# A minibinder on the surface of a PTS sugar transporter subunit IIA

The surface covered by this binder combined one face of a helix, a neighboring loop and a polar patch of basic residues and histidines. It belonged to the PTS sugar transporter subunit IIA from Spirochaetales, and the sequence used may represent one domain of that protein.

Target sequence: MTLLEAIDKSMIKVPLTAASGKEVVEELVSLYADREGLLPGRKDEIISLIMARESLGSTAMENGIAIPHAKIPGLSKPAVMIGVSRLPVPFGDSEHKGTKIFFLVLAPEENPTEHIQILASIAKLCSSSLFVRMLESAKSADDVYQLFFD

Starting binder, a helical miniprotein of 68 residues: SEREREDRELAELARGVLEAALAGYDGDEDRALRWVTNVFAPDLTPEQLRVVRRVAREVLAEHRRANA

A model of the two together, with the target as the first chain:
């Protein structure tokens, strides 16, 4: 599954309302949990896995992007959630300007290179300062969605 | 072999990500490498990490020659 195949408008939140890194992860995982009808225990497990993975090595880039992700037991296909914050959110290294754009990636355990392909695609797009500025100025989930399919 | 194919795919992905990170960090090798390492190292086996580290050395050597 490619990044573009994984993008779903219902999995995009603009603006994020969270003010902390954990709250951003909770807000984005809630989109997935609602779509899939997950029980609260499963939602909490996913949040914990993402926070644990981030603690091993932060995915925050200094250009205001982060790619929080984890391998999720029992997941059959990748999922991508996208969030845009109006204000920088502390994420990873607190000495930097903070993070405004979050790509949250859930990966199946059984295909370890598939999520790496998705992470690589995100990193390549976000090396463009124009693309990052367009994401930062998006006013809605539709705006973000159109950036991938325009 | 299956392992060799997977290593080639991983190498191509790692090259692309490091090149993108170098661009995103305006050629700052230490910051680009640190970010790529943080994103990939926790997700990889020791064998896979050796592939990524070899590619990183190649990419950084190429970058240094281009800027010498």
């Amino acid at each position: 599954m490619t990044l573009l195949e994984a993008i779903d408008k219902s999995m995009i939140k603009v603006p994020l309302t969270a003010a902390s890194g954990k709250e951003v992860v909770e807000e984005l995982v809630s989109l997935y949990a609602d779509r899939e009808g997950l029980l609260p225990g499963r939602k909490d497990e996913i949040i914990s896995l993402i926070m644990a993975r981030e603690s091993l090595g932060s995915t925050a880039m200094e250009n205001g992007i982060a790619i929080p992700h984890a391998k999720i037991p029992g997941l059959s296909k990748p999922a991508v959630m996208i969030g845009v914050s109006r204000l920088p959110v502390p994420f990873g290294d607190s000495e930097h300007k903070g993070t405004k754009i979050f790509f949250l990636v859930l990966a199946p355990e059984e295909n370890p290179t598939e999520h790496i392909q998705i992470l690589a695609s995100i990193a390549k797009l976000c090396s463009s300062s124009l693309f990052v500025r367009m994401l930062e100025s998006a006013k809605s989930a539709d705006d973000v969605y159109q950036l991938f399919f325009d | 072999s299956e392992r060799e194919r997977e290593d080639r795919e991983l190498a191509e992905l790692a090259r692309g990500v490091l090149e993108a990170a170098l661009a995103g960090y305006d050629g700052d090798e230490d910051r680009a490498l640190r970010w790529v390492t943080n994103v990939f190292a926790p997700d990889l086996t020791p064998e896979q990490l050796r592939v990524v580290r070899r590619v990183a050395r190649e990419v950084l050597a190429e970058h240094r020659r281009a800027n010498a």

All structures and outcomes described here were computational predictions, not laboratory measurements. Each step applied one or two replacements to the current lead, the best design up to that point, and was compared with it. Residues mentioned below belong to the binder when numbered under 50, and otherwise to the target.

## The two contact helices

Step 1 was Asn38Asp, in the binder's second helix. The asparagine lay against the target's Gly57 and hydrogen-bonded to Arg53 through its own backbone. The replacement appeared to compromise predicted binding and was discarded. Aspartate kept both contacts, so these did not explain the loss, though a negative charge beside the target's loop may have been costly.

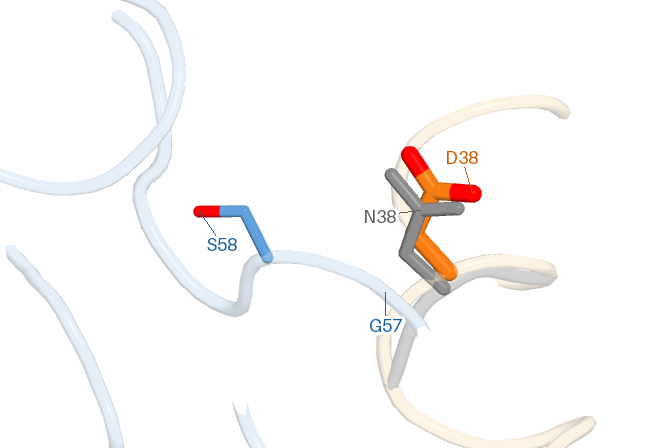
Asn38Asp near the target's Gly57 and Ser58, with the old side chain gray, the new one orange and target residues blue. Throughout, dashed lines are the polar contacts of just the one model drawn; the text follows the consensus of the predictions, so the two can differ.

Step 2, Leu13Met/Ala20Val, altered the first helix, where Leu13 touched the target's Gln117 and Ala20 touched Lys124. The modelled hold was looser than the current lead's, and the pair was dropped. Methionine additionally reached Ile116 and Ala120, and valine reached Ala123 and Ser127. Broader contact had not meant a better fit, although neither replacement could be blamed individually.

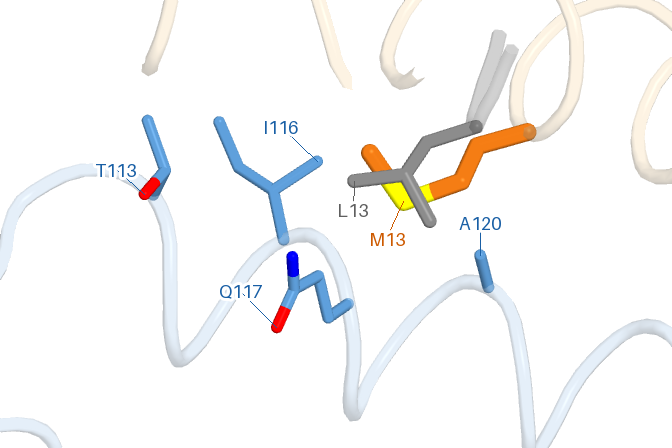
Leu13Met beside the target's Thr113, Ile116, Gln117 and Ala120.

Step 3 was Val39Leu. The valine, in the second helix, rested on the target's Thr59 while its backbone bonded to Arg53. Predicted binding went up, and this variant became the current lead. Leucine preserved those interactions and extended to Ile67, suggesting that its longer side chain filled nonpolar space beyond valine's reach.

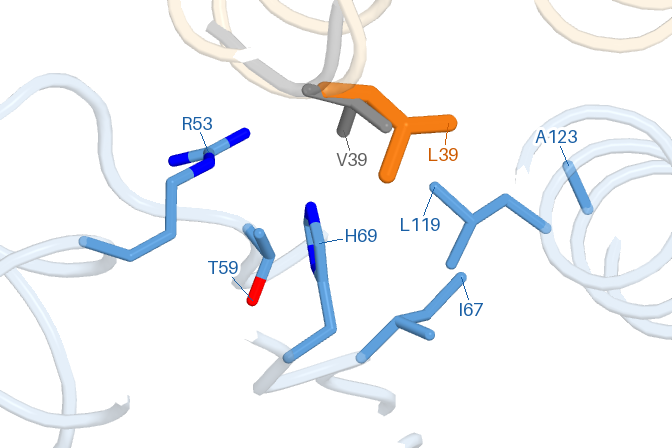
Val39Leu among the target's Arg53, Thr59, Ile67 and Leu119.

## The ends of the first helix's contact face

Step 4, Glu9Arg, reversed the charge of a residue that only grazed the target's Thr113. The computed effect on binding was negligible, so the lead was unchanged. Arginine settled against Thr113 and hydrogen-bonded to Gln117, but such a bond at an exposed edge probably gained little over bonding to water.

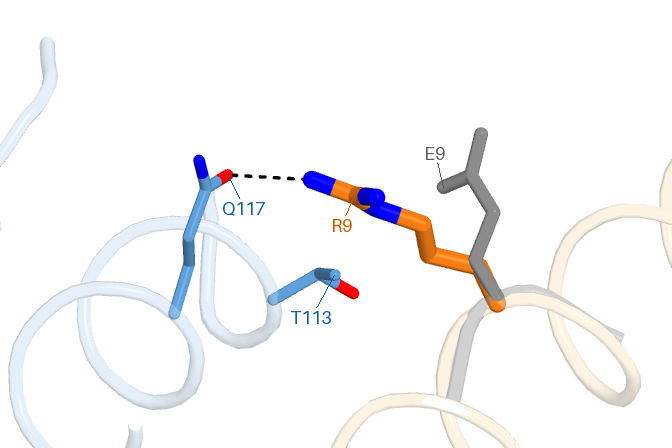
Glu9Arg beside the target's Thr113 and Gln117.

Step 5 made Gly24Ala at the helix's other end, where glycine scarcely met the target's Ser127. Expected binding rose relative to the current lead, and the alanine was kept. Its methyl group lay against Met61, while Leu39 exchanged Ile67 for Leu119 and Leu44 reached Ile116. Alanine may have both filled a small gap and steadied the helix, which it favors more than glycine does.

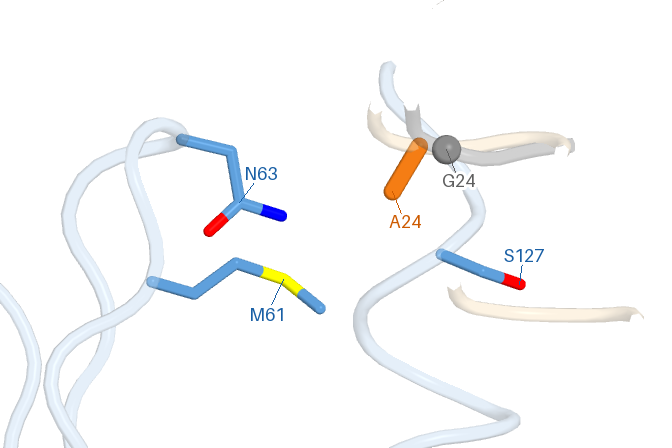
Gly24Ala near the target's Met61, Asn63 and Ser127.

Step 6, Ala23Val, enlarged the adjacent residue, which had no stable contact with the target. The replacement appeared neutral in the prediction and was not adopted. Valine merely brushed Ser127, so the position probably lay too far outside the interface for added bulk to matter.

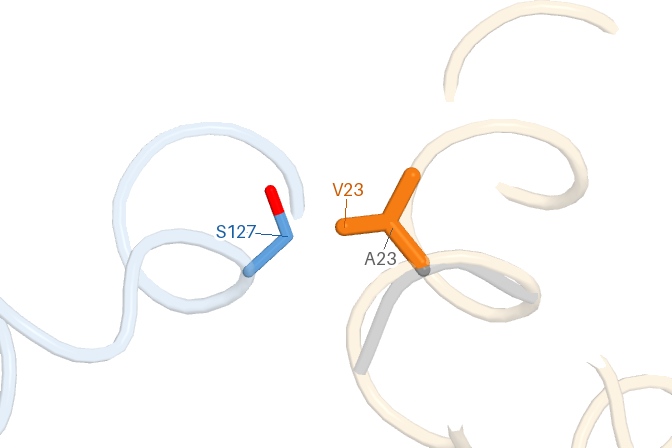
Ala23Val next to the target's Ser127.

## Side chains facing the target's loop and helix

Step 7 was Tyr25His/Leu39Ile. Tyr25 lay on the target's Met61 and Glu62 and bonded to the Glu62 backbone, while Leu39 touched Thr59 and Leu119 and made its backbone bond to Arg53. The predicted hold was far looser, and both replacements were rejected. Histidine retained tyrosine's contacts, but isoleucine lost Leu119, and packing by Leu13, Val17 and Ala24 diminished. Branching close to the backbone may have suited position 39 poorly, as with valine, although the histidine could also have been responsible.

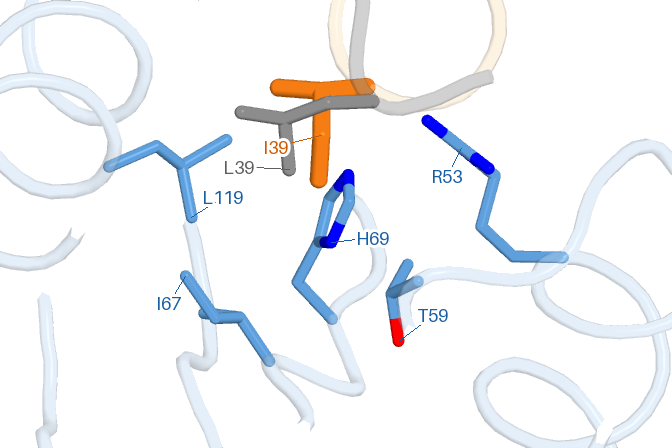
Leu39Ile among the target's Arg53, Thr59, Ile67 and Leu119.

Step 8 combined Glu9Arg/Phe40Leu. In the current lead, Glu9 now hydrogen-bonded to the target's Gln117, and Phe40 rested on Ile116. Computed binding was up, and both replacements were carried forward. Each new residue kept its predecessor's contact; nearby, Leu39 regained Ile67 and Ala20 met Ala123, while some other packing was lost. The smaller leucine may have let the helices seat better. The earlier neutral result for Glu9Arg pointed that way, but Phe40Leu was never tested alone.

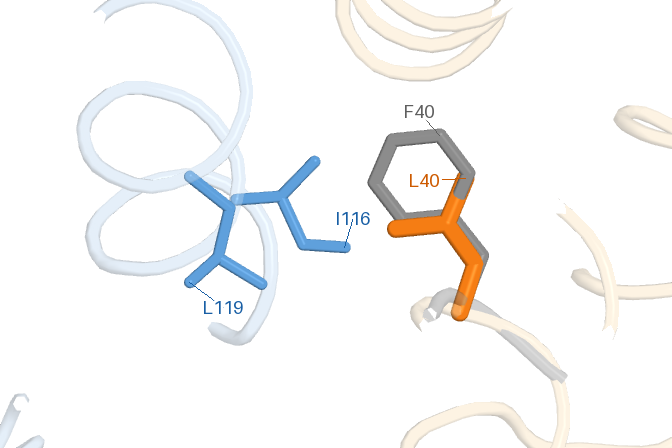
Phe40Leu beside the target's Ile116 and Leu119.

Step 9, Leu13Glu/Leu40Tyr, changed two leucines that both touched the target's Ile116, with Leu13 also meeting Gln117. The predicted effect was unfavorable, and the leucines stayed. Glutamate lost Ile116; tyrosine kept it, but Leu39 came away from Thr59 and Ile67. Either a charge beside a nonpolar patch or the return of a bulky ring could have accounted for this.

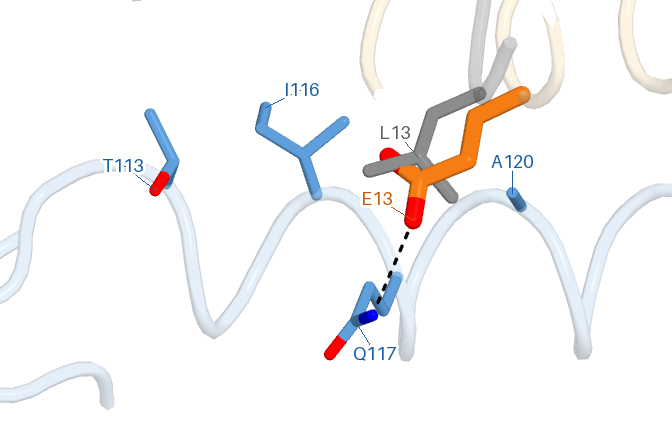
Leu13Glu facing the target's Ile116, Gln117 and Ala120.

Step 10 was Ala24Ile, at a residue now touching the target's Met61 and Ser127. Modelled binding stayed level with the current lead, which kept alanine. Isoleucine contacted Asn63, Cys126 and Ser127, but both it and Tyr25 lost Met61, so the gains and losses may have cancelled.

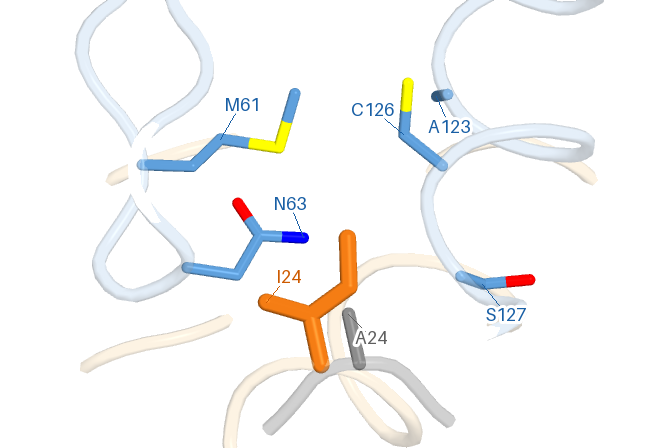
Ala24Ile among the target's Met61, Asn63, Cys126 and Ser127.

Step 11, Ala20Asp, placed a charge where alanine had met the target's Ala123. It appeared to leave predicted binding about the same and was not retained. Aspartate lay against Lys124 and Ser127 instead, polar neighbors that plausibly made its charge tolerable.

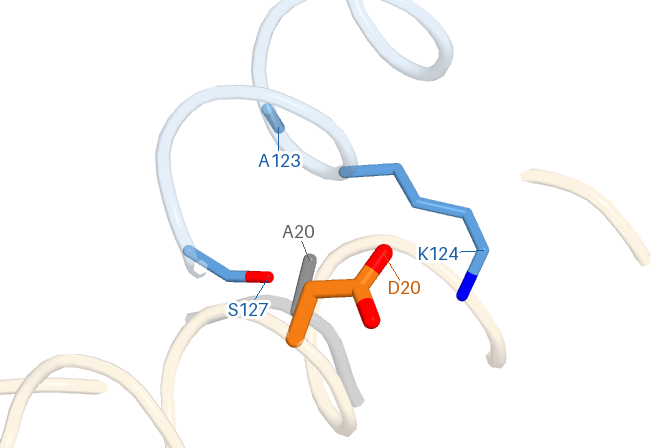
Ala20Asp near the target's Ala123, Lys124 and Ser127.

## The Met61 hollow and the Gln117 edge

Step 12 was Trp35Tyr, in the second helix. Tryptophan bridged the target's Met61, Ile67 and Ala123 and hydrogen-bonded to the Thr59 backbone. The variant's computed hold was looser than the current lead's, and it was set aside. Tyrosine touched only Ala60 and Met61 and lacked the bond. Its single ring apparently could not reproduce the indole's breadth or the placement of its NH group.

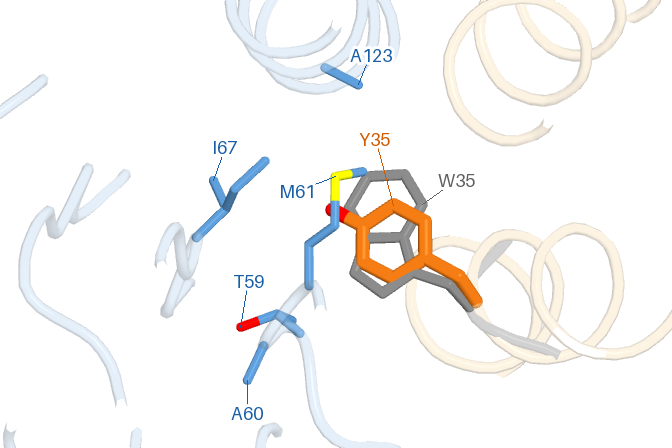
Tyrosine from Trp35Tyr among the target's Thr59, Ala60, Met61, Ile67 and Ala123.

Step 13, Trp35Arg, replaced the same bridging residue with a long, charged one. Predicted binding fell sharply, and tryptophan remained. Arginine touched only the target's Met61, from which Ala24 and Tyr25 both withdrew. A flexible cation was probably a poor match for this largely nonpolar hollow.

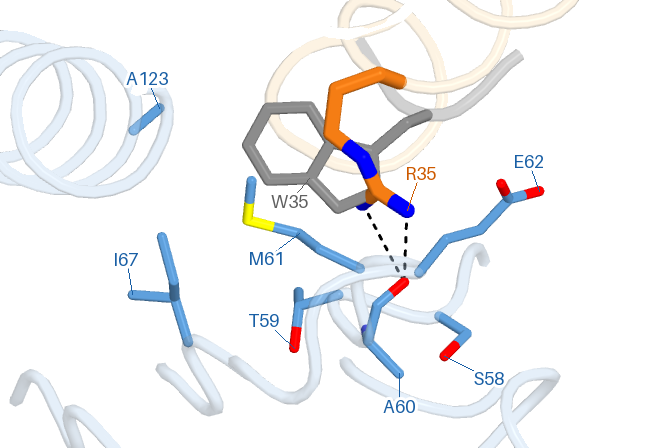
Trp35Arg near the target's Thr59, Met61, Glu62 and Ile67.

Step 14 made Arg9Lys, where arginine hydrogen-bonded to the target's Gln117. No appreciable effect on binding was predicted, and arginine stayed. Lysine formed the same bond, as might be expected of another long, basic side chain.

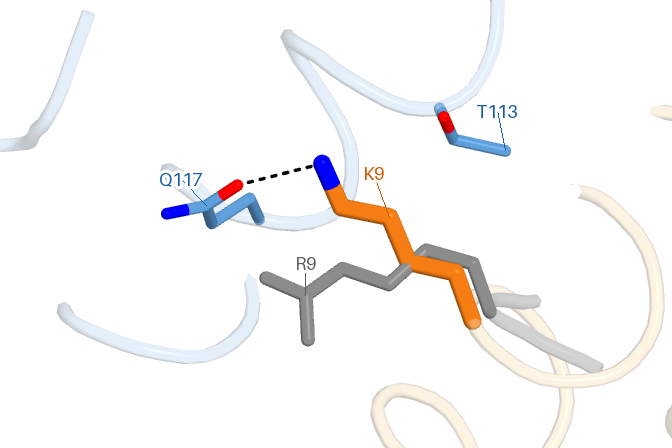
Arg9Lys beside the target's Thr113 and Gln117.

Step 15, Trp35Leu, put an aliphatic residue in place of the ring spanning the target's Met61, Ile67 and Ala123. Expected binding was far below the current lead's, and the variant was discarded. Leucine kept only Met61, the Thr59 bond disappeared, and Ala24 and Tyr25 again lost Met61. Hydrophobicity alone evidently did not suffice; the three replacements together suggested that tryptophan's size, shape and hydrogen bond were what suited the site.

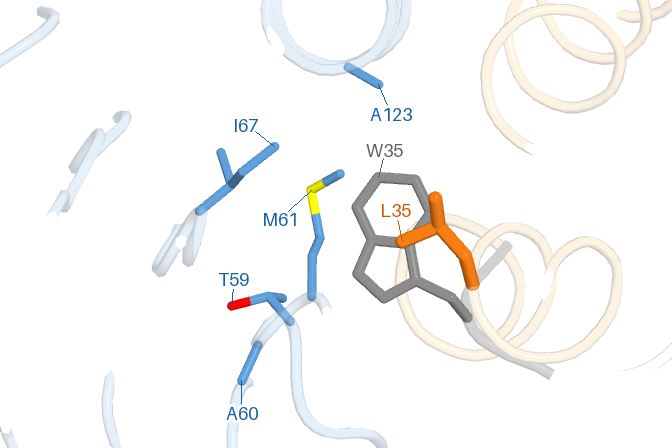
Trp35Leu among the target's Thr59, Met61, Ile67 and Ala123.

## The rim and the helical face

Step 16 was Gln48Thr, in the binder's third helix, where glutamine made only glancing contact with the target's Pro112. The replacement appeared to weaken modelled binding and was dropped. Threonine made no lasting contact. So small a change hardly explained the result, though threonine's poorer helix propensity may have contributed.

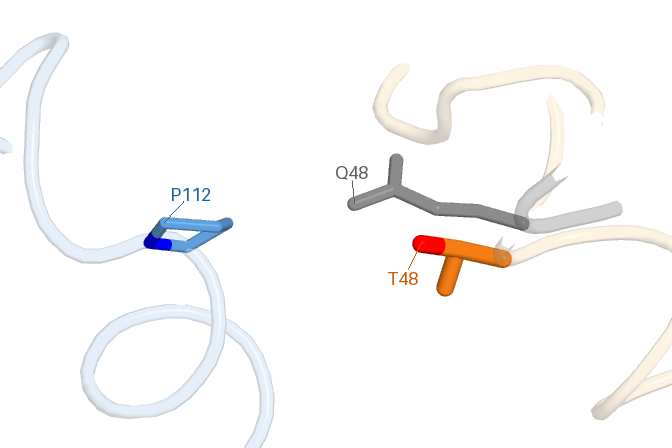
Gln48Thr near the target's Pro112.

Step 17, Asn38Gln, lengthened the residue that lay on the target's Gly57 and bonded to Arg53 through its backbone. The predicted hold was neither firmer nor looser, so asparagine stayed. Both contacts persisted. Tolerance of another neutral amide supported the inference that aspartate's charge had been the trouble in step 1.

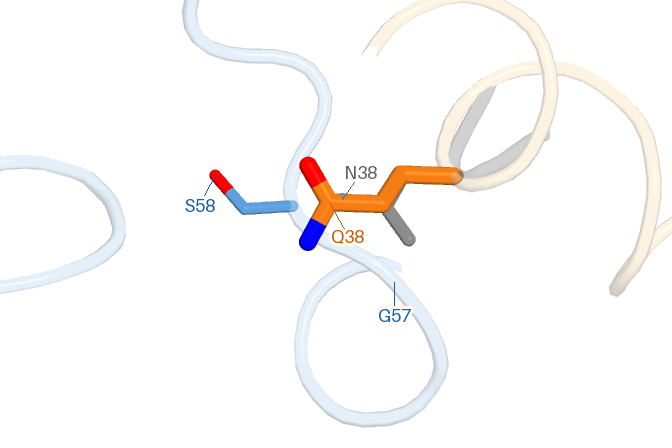
Asn38Gln beside the target's Gly57 and Ser58.

Step 18 was Val17Asn, where the first helix rested on the target's Ala120. Computed binding dropped steeply, and valine was retained. Asparagine still touched Ala120, although Ala20 lost Ala123. The likely cost was pressing a polar amide against a nonpolar surface that offered it no bonding partner.

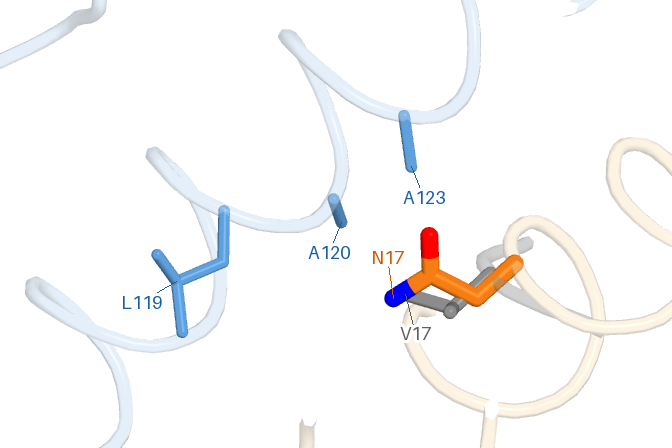
Val17Asn facing the target's Leu119, Ala120 and Ala123.

Step 19, Arg9His, shortened the side chain bonded to the target's Gln117. The predicted effect was essentially nil, and the lead stood. Histidine lost the bond and only skimmed Gln117, implying that this interaction contributed little.

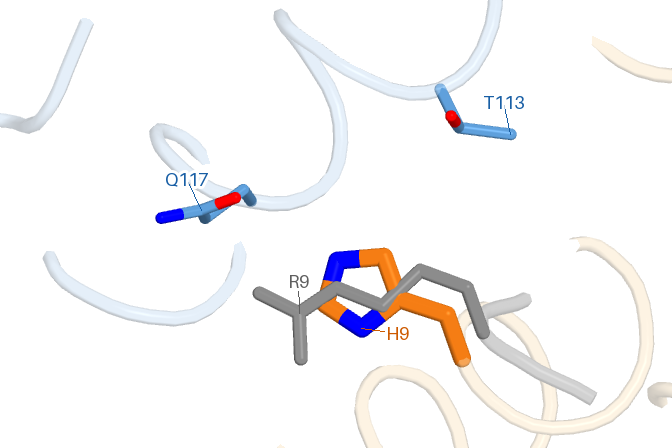
Arg9His near the target's Thr113 and Gln117.

## What the target's surface favored

The best design was the lead from step 8, carrying Glu9Arg/Gly24Ala/Val39Leu/Phe40Leu. Its interface was modelled with confidence, and its predicted binding was far better than that of the starting design.

Final binder: SEREREDRRLAELARGVLEAALAAYDGDEDRALRWVTNLLAPDLTPEQLRVVRRVAREVLAEHRRANA

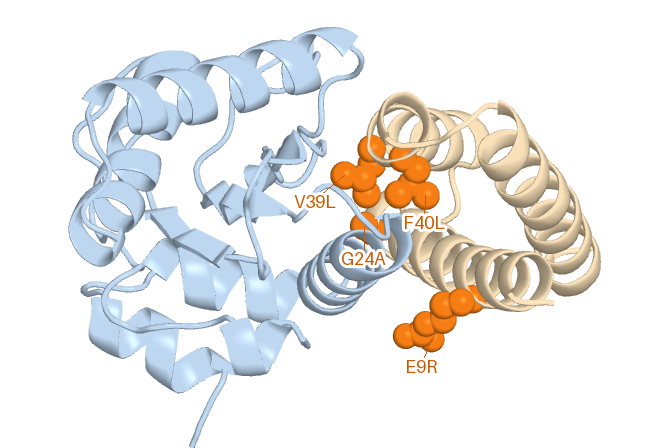
The final complex, with the target pale blue, the binder pale orange and side chains that differ from the start shown as orange spheres.

The predictions favored a closely fitted nonpolar center. The binder did best with tryptophan at 35, spanning the target's Met61, Ile67 and Ala123 and bonding to Thr59; with nonpolar valine at 17, against Ala120; and with leucine at 39, reaching Ile67 and Leu119. Alanine was preferred to glycine at 24, where further bulk added nothing. Leucines at 13 and 40, against Ile116, and tyrosine at 25 were also favored, though only on the evidence of paired replacements.

Polar contacts framed this center. The binder's Arg31 formed a salt bridge with the target's Glu62, while Asp43 formed one with Arg53 and hydrogen-bonded to His69, His115 and Lys71. These residues, like Pro42 against Arg53 and Leu56, were never varied, so their importance remained untested. Positions 9 and 23 tolerated the single replacements tried, and position 20 accepted aspartate.

The predictions argued most strongly against replacing Trp35 or making position 17 polar. They also disfavored a negative charge at 38, where a neutral amide served, and threonine at 48.